# Designing a nanobody against an Anaerolineales carrier domain-containing protein

The target is a carrier domain-containing protein from an Anaerolineales bacterium.

Target sequence, possibly a single domain of the protein: MTDISQLTDYLTNNLLKDKGAVALAPDDNLLLSGLLSSLDVVRLVSHLEGENGIKIKPGEITLKNFKTINAIVQFIERKAAITA

Starting nanobody, numbered sequentially along the chain: QVQLVESGGGLVQAGGSLRLSCAASGRTSSLYIMGWFRQAPGKEREIVGAIYLEDDETYYADSVRGRVTISRDYAQNTVYLQMNSLKPEDTAVYYCAADEEDFIVFNYSINDLRYWGQGTQVTVSS

Modelled complex:
């Protein structure tokens, strides 16, 4: 299951690699800052589905669930609990 | 339906301060986020900052960090933007915007929030 450290590494080393040296804290805003594009969100969702063996519905891709690393980890934990 | 009304704009000298207000009315209990945006002449609209209504956590754009504060009046459903140490480059039309916890779909930008006010002019003279 994806945790804060794993997600932080994915974002900084994969999705945001071309945007320079980005230091992310778990409560940094990913969406309001413009840091993640809509395409980045698509790639992030695909990554999370693959890593966690879950299905993320379009209606679940919301500001509340995806605003920060903490929010995403909590969302994945809720999804994993339901699937288990 | 939610209606947003900004107030408090005007002319101010560089180095001065100004407080903008955004009063929300209607079905305000469904709102999740309220924020401030601005658009200077010839530029694209940009976020200034926002507040999450669930826990009052705030976000500020780098261009204004340290100079602005967002706060709320729960009794009047009003969000404030306190701006200090104003500079001529802060001159813009300032907009209040809000949205619910709803789904964010591909191809939307941060500027696609559902509810917007009419805007209030802030002019900073040197």
């Amino acid at each position: 299951m994806t945790d804060i450290s794993q997600l932080t590494d994915y974002l900084t080393n994969n999705l945001l690699k071309d945007k320079g040296a980005v230091a992310l804290a778990p409560d940094d805003n990913l969406l309001l800052s413009g840091l993640l594009s809509s395409l980045d969100v698509v790639r992030l969702v695909s990554h999370l589905e693959g890593e966690n063996g879950i299905k993320i519905k379009p209606g679940e891709i919301t500001l509340k669930n995806f605003k920060t690393i903490n929010a995403i980890v909590q969302f994945i934990e809720r999804k994993a609990a339901i699937t288990a | 339906q939610v209606q947003l009304v900004e107030s408090g704009g005007g002319l101010v000298q560089a180095g001065g301060s100004l407080r903008l207000s955004c009063a929300a009315s209607g079905r305000t209990s469904s709102l999740y986020i309220m924020g401030w945006f601005r658009q200077a002449p010839g530029k694209e609209r940009e976020i200034v900052g926002a507040i999450y209504l669930e826990d009052d956590e705030t976000y500020y754009a780098d261009s204004v960090r340290g100079r602005v504060t967002i706060s709320r009046d729960y009794a009047q459903n009003t969000v404030y933007l306190q701006m200090n140490s104003l500079k001529p480059e802060d001159t813009a039309v300032y907009y209040c915007a809000a949205d619910e916890e709803d789904f964010i779909v591909f191809n939307y930008s941060i500027n696609d929030l559902r509810y917007w006010g009419q805007g209030t002019q802030v002019t900073v003279s040197s």

All structures and binding outcomes here are predictions, and nothing has been measured.

## Trial 1

Changing the binder's Y to G at position 59 (CDR2) and D to T at position 102 (CDR3) is disfavored by the calculation. The starting design remains the template, the best design so far. Y59 lies against the target's N29, L32 and S33, while D102 only grazes its T62. The variant has no reliable pose. Glycine removes a broad contact surface, but either change could be responsible.

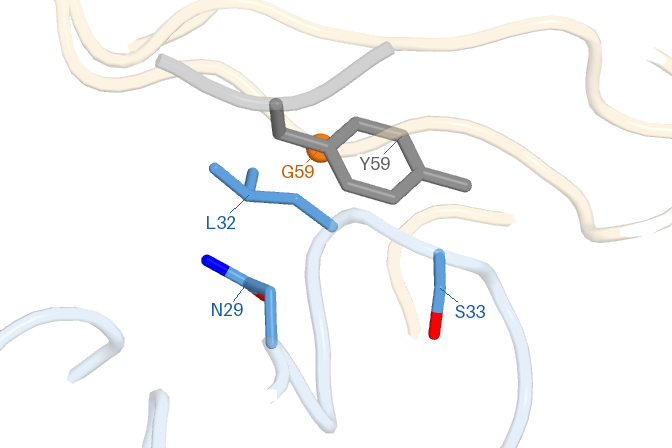
Y to G at position 59 beside the target's N29, L32 and S33, with the old side chain gray, the new one orange and target residues blue. Throughout, dashed lines are the polar contacts of just the one model drawn; the text goes by what most predictions agree on, which may be fewer bonds.

## Trial 2

With I to L at position 33 (CDR1), the design ranks about the same, and the template stays. Isoleucine touches the target's L32 and L63, whereas leucine reaches only L32. The binder's Y52 also loses L63, but its E57 gains a salt bridge to the target's K67, which may offset the losses.

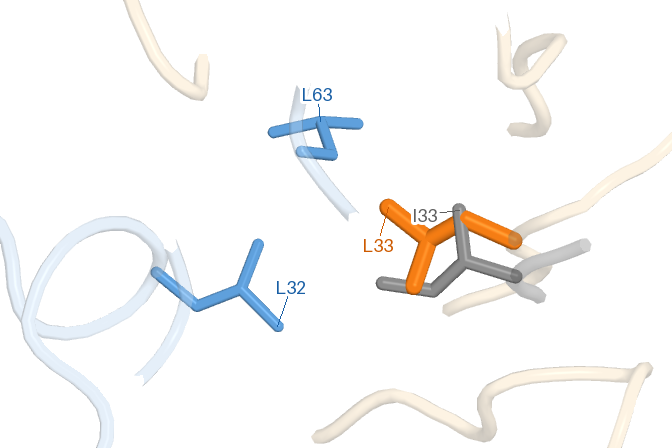
I to L at position 33, with the target's L32 and L63.

## Trial 3

D to A at position 102 underperforms in silico and is dropped. The model can no longer place the binder with confidence, which the aspartate's marginal contact with the target's T62 does not explain. D102 may help shape CDR3, and its loss could also matter in trial 1.

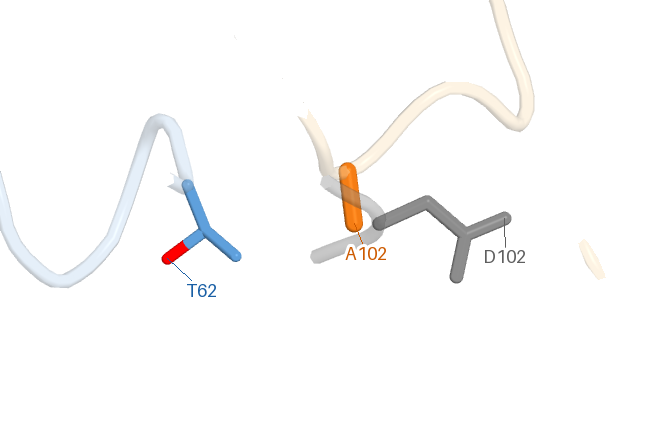
D to A at position 102, with the target's T62.

## Trial 4

Two CDR3 changes, E to K at position 101 and F to W at position 103, make the design less likely to bind, by the model. Neither is kept. E101 forms a salt bridge with the target's K64, and F103 brushes its I61 and T62. No dependable pose remains. Lysine facing lysine probably turns attraction into repulsion, though the bulkier tryptophan may contribute.

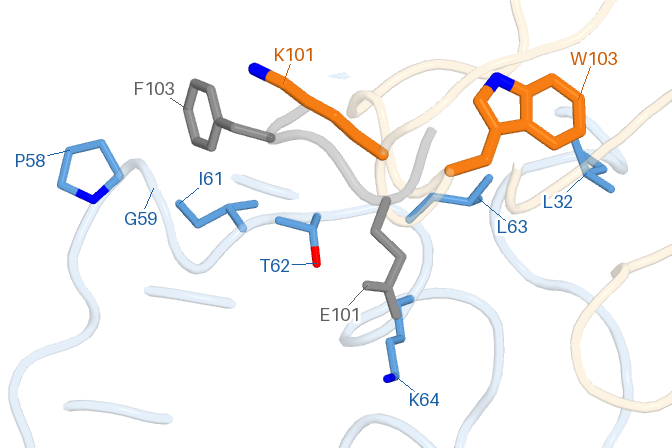
E to K at position 101 and F to W at position 103, overlaid on the earlier pose near the target's I61, T62, L63 and K64.

## Trial 5

Y to D at position 32 (CDR1), together with I to D at position 104 (CDR3), ranks worse, so the template stands. The binder's Y32 rests against the target's L63 and K64 and hydrogen-bonds to K67, while I104 meets the target's T62. With both replaced, the pose is uncertain. Small charged side chains plausibly cover these surfaces poorly, but the two effects cannot be separated.

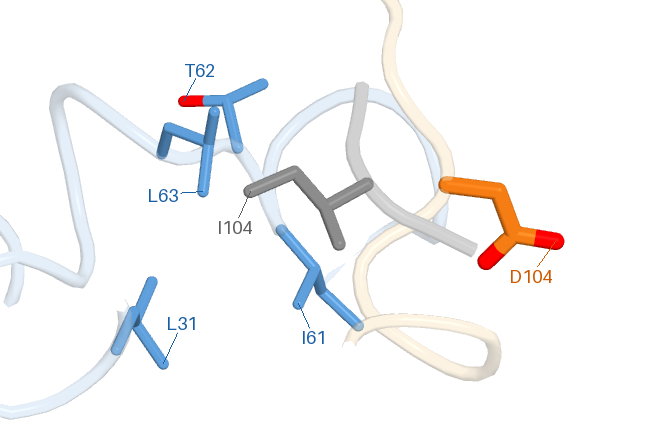
I to D at position 104, with the target's L31, I61, T62 and L63.

## Trial 6

Y to I at position 52 (CDR2) makes little difference in silico and is not adopted. Tyrosine hydrogen-bonds to the target's N29 and leans on L32, L63 and K67, while isoleucine makes no lasting contact. The binder's E57 again pairs with the target's K67, perhaps compensating.

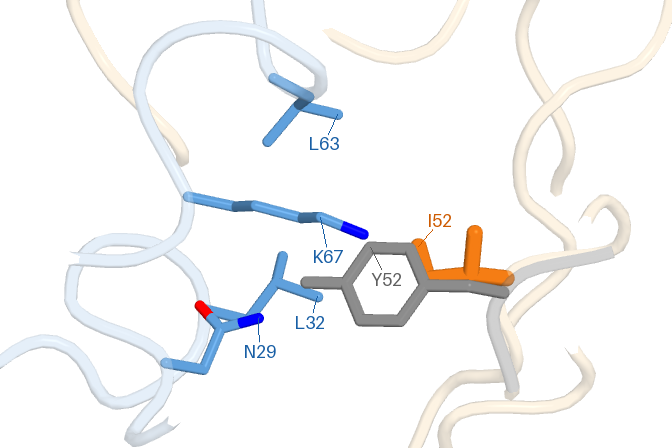
Y to I at position 52, with the target's N29, L32, L63 and K67.

## Trial 7

E to S at position 57 (CDR2) with I to T at position 104 outperforms the template in silico and replaces it. Neither glutamate nor serine at 57 holds a consistent contact here. At 104, the contact shifts from the target's T62 to its G59. A small polar side chain may suit this spot near exposed backbone, but neither change is tested alone.

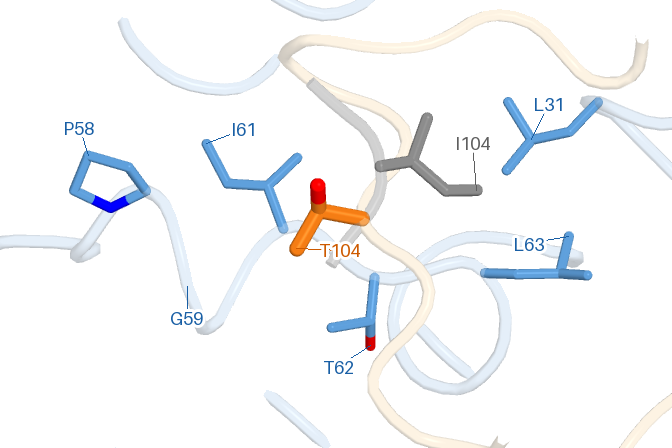
I to T at position 104, with the target's P58, G59, I61 and T62.

## Trial 8

F to I at position 106 (CDR3) leaves the ranking essentially level, and the template keeps F106. Both side chains touch the target's V42 and I61, suggesting that this hydrophobic patch does not need an aromatic ring.

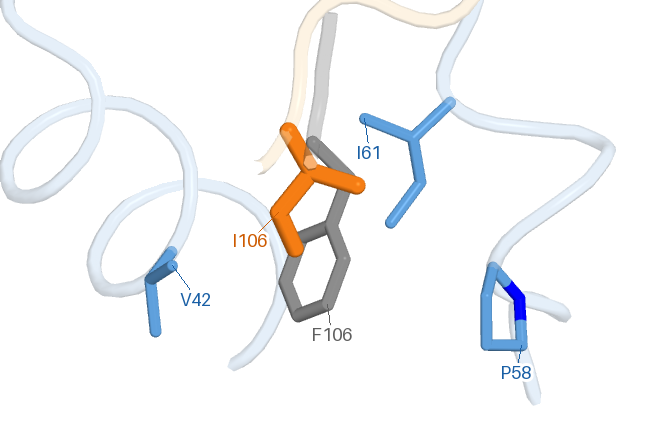
F to I at position 106, with the target's V42, P58 and I61.

## Trial 9

Y to F at position 52 is favored by the calculation and enters the template. The ring stays against the target's L32, L63 and K67, and only the hydroxyl and its hydrogen bond to N29 go. That bond may not repay the cost of taking the hydroxyl out of water. Unlike the isoleucine of trial 6, phenylalanine sheds the polar group while keeping the packing.

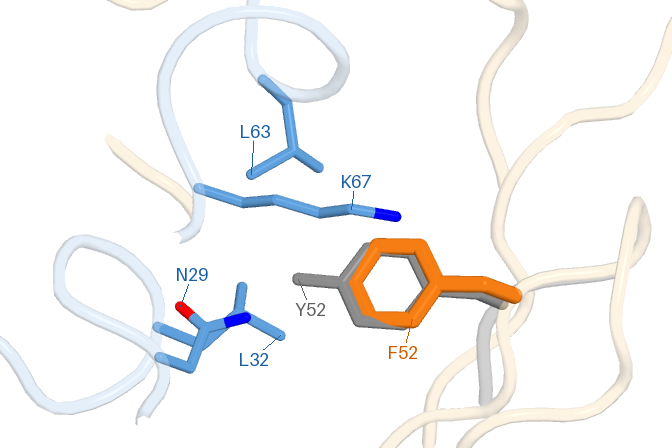
Y to F at position 52, with the target's N29, L32, L63 and K67.

## Trial 10

With Y to T at position 32, the design ranks far worse and is set aside. Tyrosine spans the target's L63 and K64 and hydrogen-bonds to K67, whereas the threonine variant has no trustworthy pose. This single change points to Y32 as an anchor, probably because its ring supplies a reach and flat surface that threonine lacks.

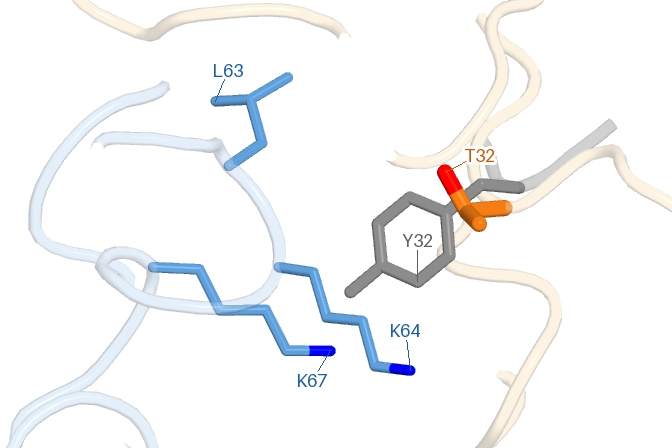
Y to T at position 32, with the target's L63, K64 and K67.

## Trial 11

Y to S at position 32 plus E to Q at position 54 (CDR2) is strongly disfavored by the calculation, leaving the template unchanged. Serine removes the anchoring ring, and glutamine removes the charge behind E54's salt bridge to the target's K64. The model finds no convincing placement. Given trial 10, losing Y32 could be enough, so the importance of E54 remains open.

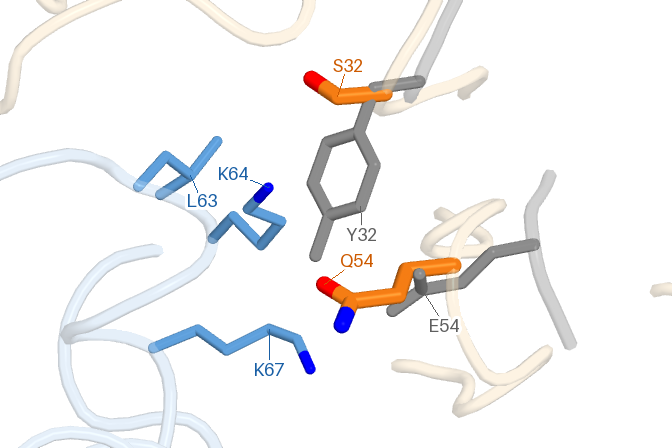
Y to S at position 32 and E to Q at position 54, with the target's L63, K64 and K67.

## Trial 12

Combining M to V at position 34 (CDR1) with F to I at position 106 makes binding more likely, by the model, and both carry forward. I106 retains the contacts with the target's V42 and I61, while neither residue at 34 engages the target consistently. The change at 106 alone is neutral on the earlier template of trial 8, hinting that V34 helps, perhaps through the binder's internal packing. The contacts do not explain the gain.

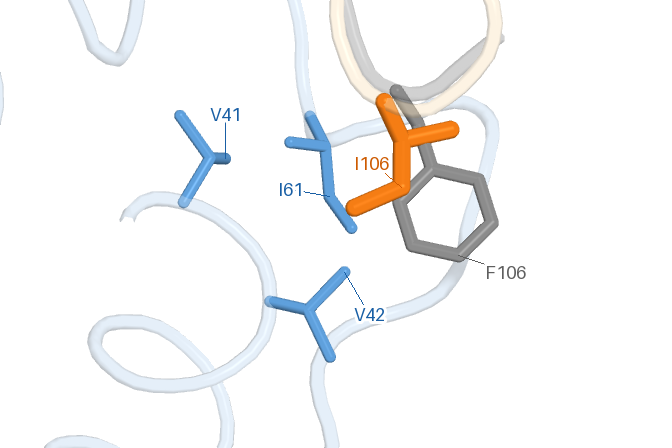
F to I at position 106, with the target's V41, V42 and I61.

## Trial 13

E to D at position 101 and I to F at position 110, both in CDR3, rank better and form the new template. The shorter aspartate preserves the salt bridge to the target's K64. Isoleucine at 110 reaches only the target's L32, but phenylalanine meets L31, L32 and L63.

Elsewhere, the binder's Y108 gains a hydrogen bond to the backbone of the target's L36 and settles against S38. The binder's Y32 and F103 lose packing with L63, and T104 eases away from G59. Fuller coverage of the target's leucines is a plausible reason for the gain, though neither change is isolated.

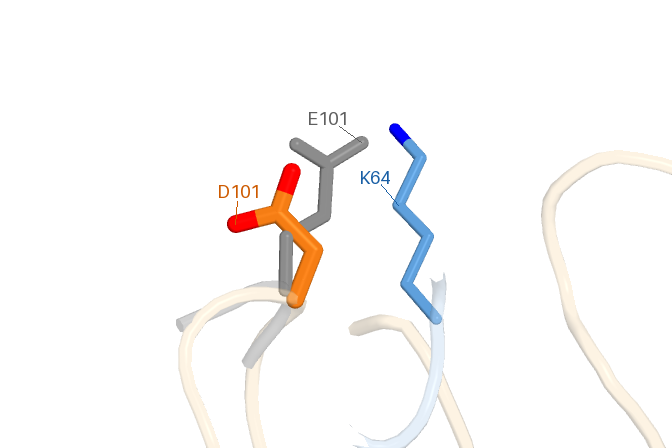
E to D at position 101, with the target's K64.

## Trial 14

F to Y at position 52 with F to W at position 103 underperforms badly in silico, and both are discarded. In the template, F52 contacts the target's L32, L63 and K67, and F103 shares a backbone hydrogen bond with L63. The variant cannot be placed reliably. Restoring the hydroxyl undoes trial 9, but earlier templates accommodate Y52, so crowding by tryptophan may add to the cost.

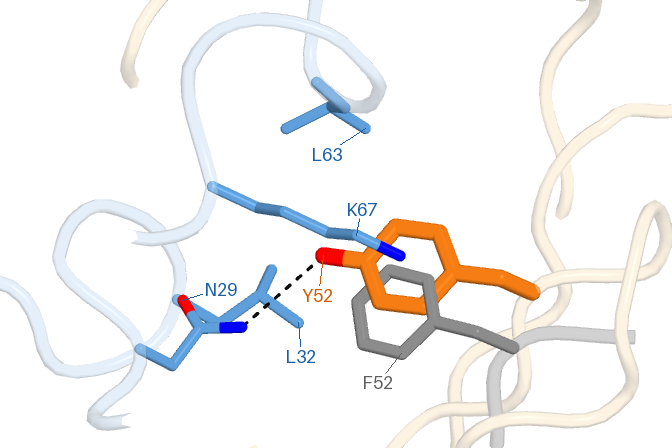
F to Y at position 52, with the target's N29, L32, L63 and K67.

## Trial 15

A to V at position 50 (CDR2) ranks worse, and alanine stays. Valine turns a glancing contact with the target's L32 into a full one. However, the binder's I33 loses both L32 and L63, and its framework residue I47 loses L32. The added bulk seems to prop the leucine away from its other partners.

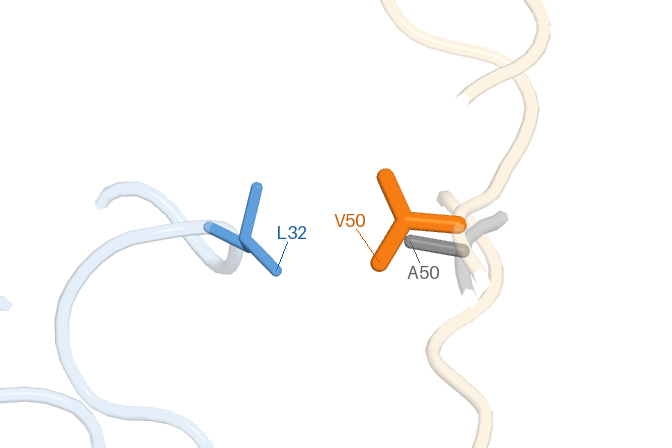
A to V at position 50, with the target's L32.

## Trial 16

T to N at position 104 is neither favored nor disfavored by the calculation, so T104 remains. Threonine only skims the target's P58, G59, I61 and T62. Asparagine hydrogen-bonds to the backbone of P58 and I61, and the binder's Y108 picks up the target's L31. The new bonds may simply replace bonds to water, with little net benefit.

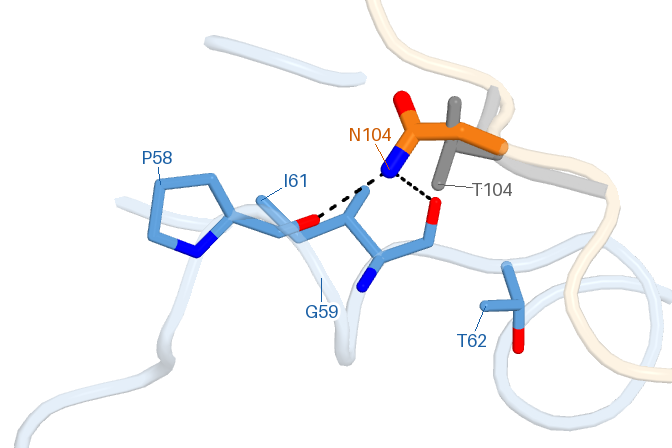
T to N at position 104, with the target's P58, G59, I61 and T62.

## Trial 17

After F to V at position 103, the design is far less likely to bind, by the model, and the template stands. Valine keeps the backbone hydrogen bond to the target's L63 and adds side-chain contact with it, as does the binder's Y32. Yet I33 loses the target's L32, and Y108 loses its hold on L36 and S38. Phenylalanine may support a CDR3 shape on which these more distant contacts depend.

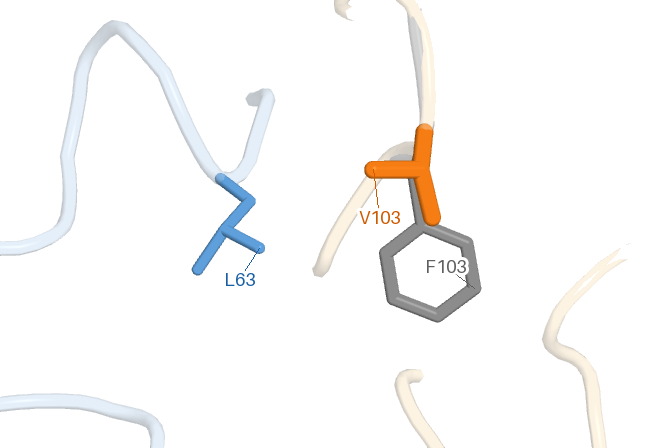
F to V at position 103, with the target's L63.

## Trial 18

The calculation strongly disfavors Y to R at position 32, and the change is rejected. In this template, tyrosine lies along the target's K64, while the arginine variant has no well-defined pose. Arginine lacks the aromatic ring and brings positive charge near the target's K64 and K67, both likely drawbacks.

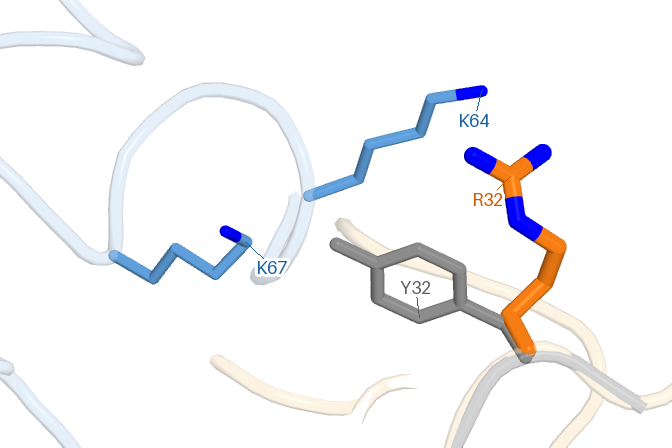
Y to R at position 32, overlaid on the earlier pose beside the target's K64 and K67.

## Trial 19

Y to L at position 32 with I to E at position 106 ranks far worse, and neither is retained. The binder gives up the ring that meets the target's K64, and a charge replaces its hydrophobic contact with the target's I61. No credible pose emerges. Either change could be at fault, so this does not settle whether leucine alone could replace Y32.

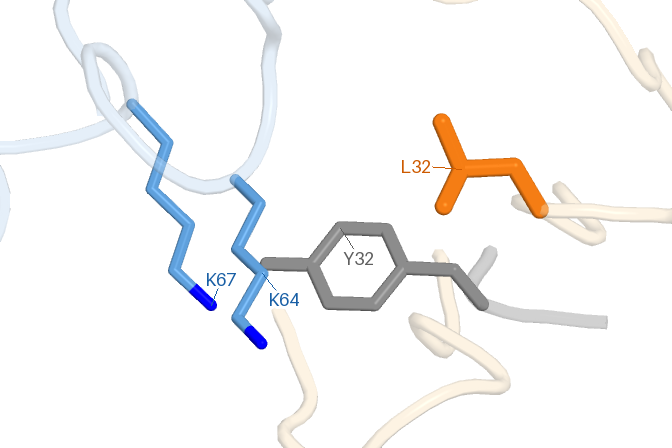
Y to L at position 32, with the target's K64 and K67.

## What the predictions favor

The best design overall comes from trial 13. It ranks far better than the start and has a confidently predicted interface. Its changes are V34, F52, S57, D101, T104, I106 and F110.

Final sequence: QVQLVESGGGLVQAGGSLRLSCAASGRTSSLYIVGWFRQAPGKEREIVGAIFLEDDSTYYADSVRGRVTISRDYAQNTVYLQMNSLKPEDTAVYYCAADEDDFTVINYSFNDLRYWGQGTQVTVSS

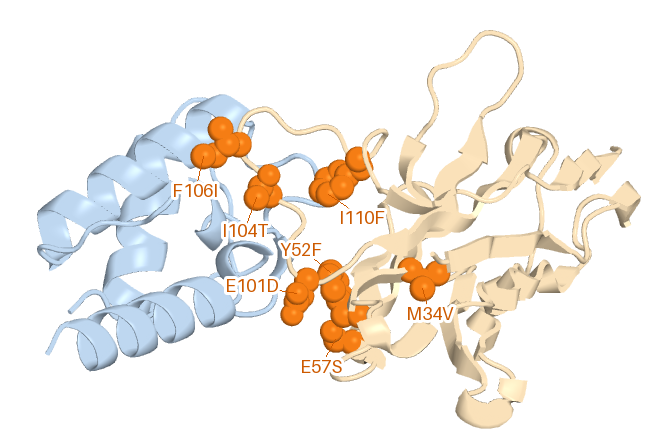
The final complex, with the target pale blue, the binder pale orange and side chains that differ from the start as orange spheres.

The predictions favor hydrophobic cover for the target's L31, L32 and L63. The binder's I33, I47, F52, V105 and F110 share this job, and Y59 spans the target's N29, L32 and S33. Phenylalanine is preferred to tyrosine at binder position 52, and alanine to the bulkier valine at 50.

Around the target's K64, the modelled interface uses the ring of the binder's Y32 and the acids E54 and D101. Every variant that replaces Y32 underperforms, as do both that bring a positive charge to this area.

CDR3 also grips the target's backbone: F103 bonds to L63, V105 to I61, and Y108 to L36 and S38. The calculations favor keeping F103, and the loss of D102 is costly on the starting design. Position 104 accepts threonine or asparagine, and 106 accepts either hydrophobic residue tried against the target's I61.

The changes to avoid, by these predictions, are removing the ring at binder position 32 or 103, placing positive charge beside the target's lysines, and adding a local contact at the expense of the wider fit around its L32.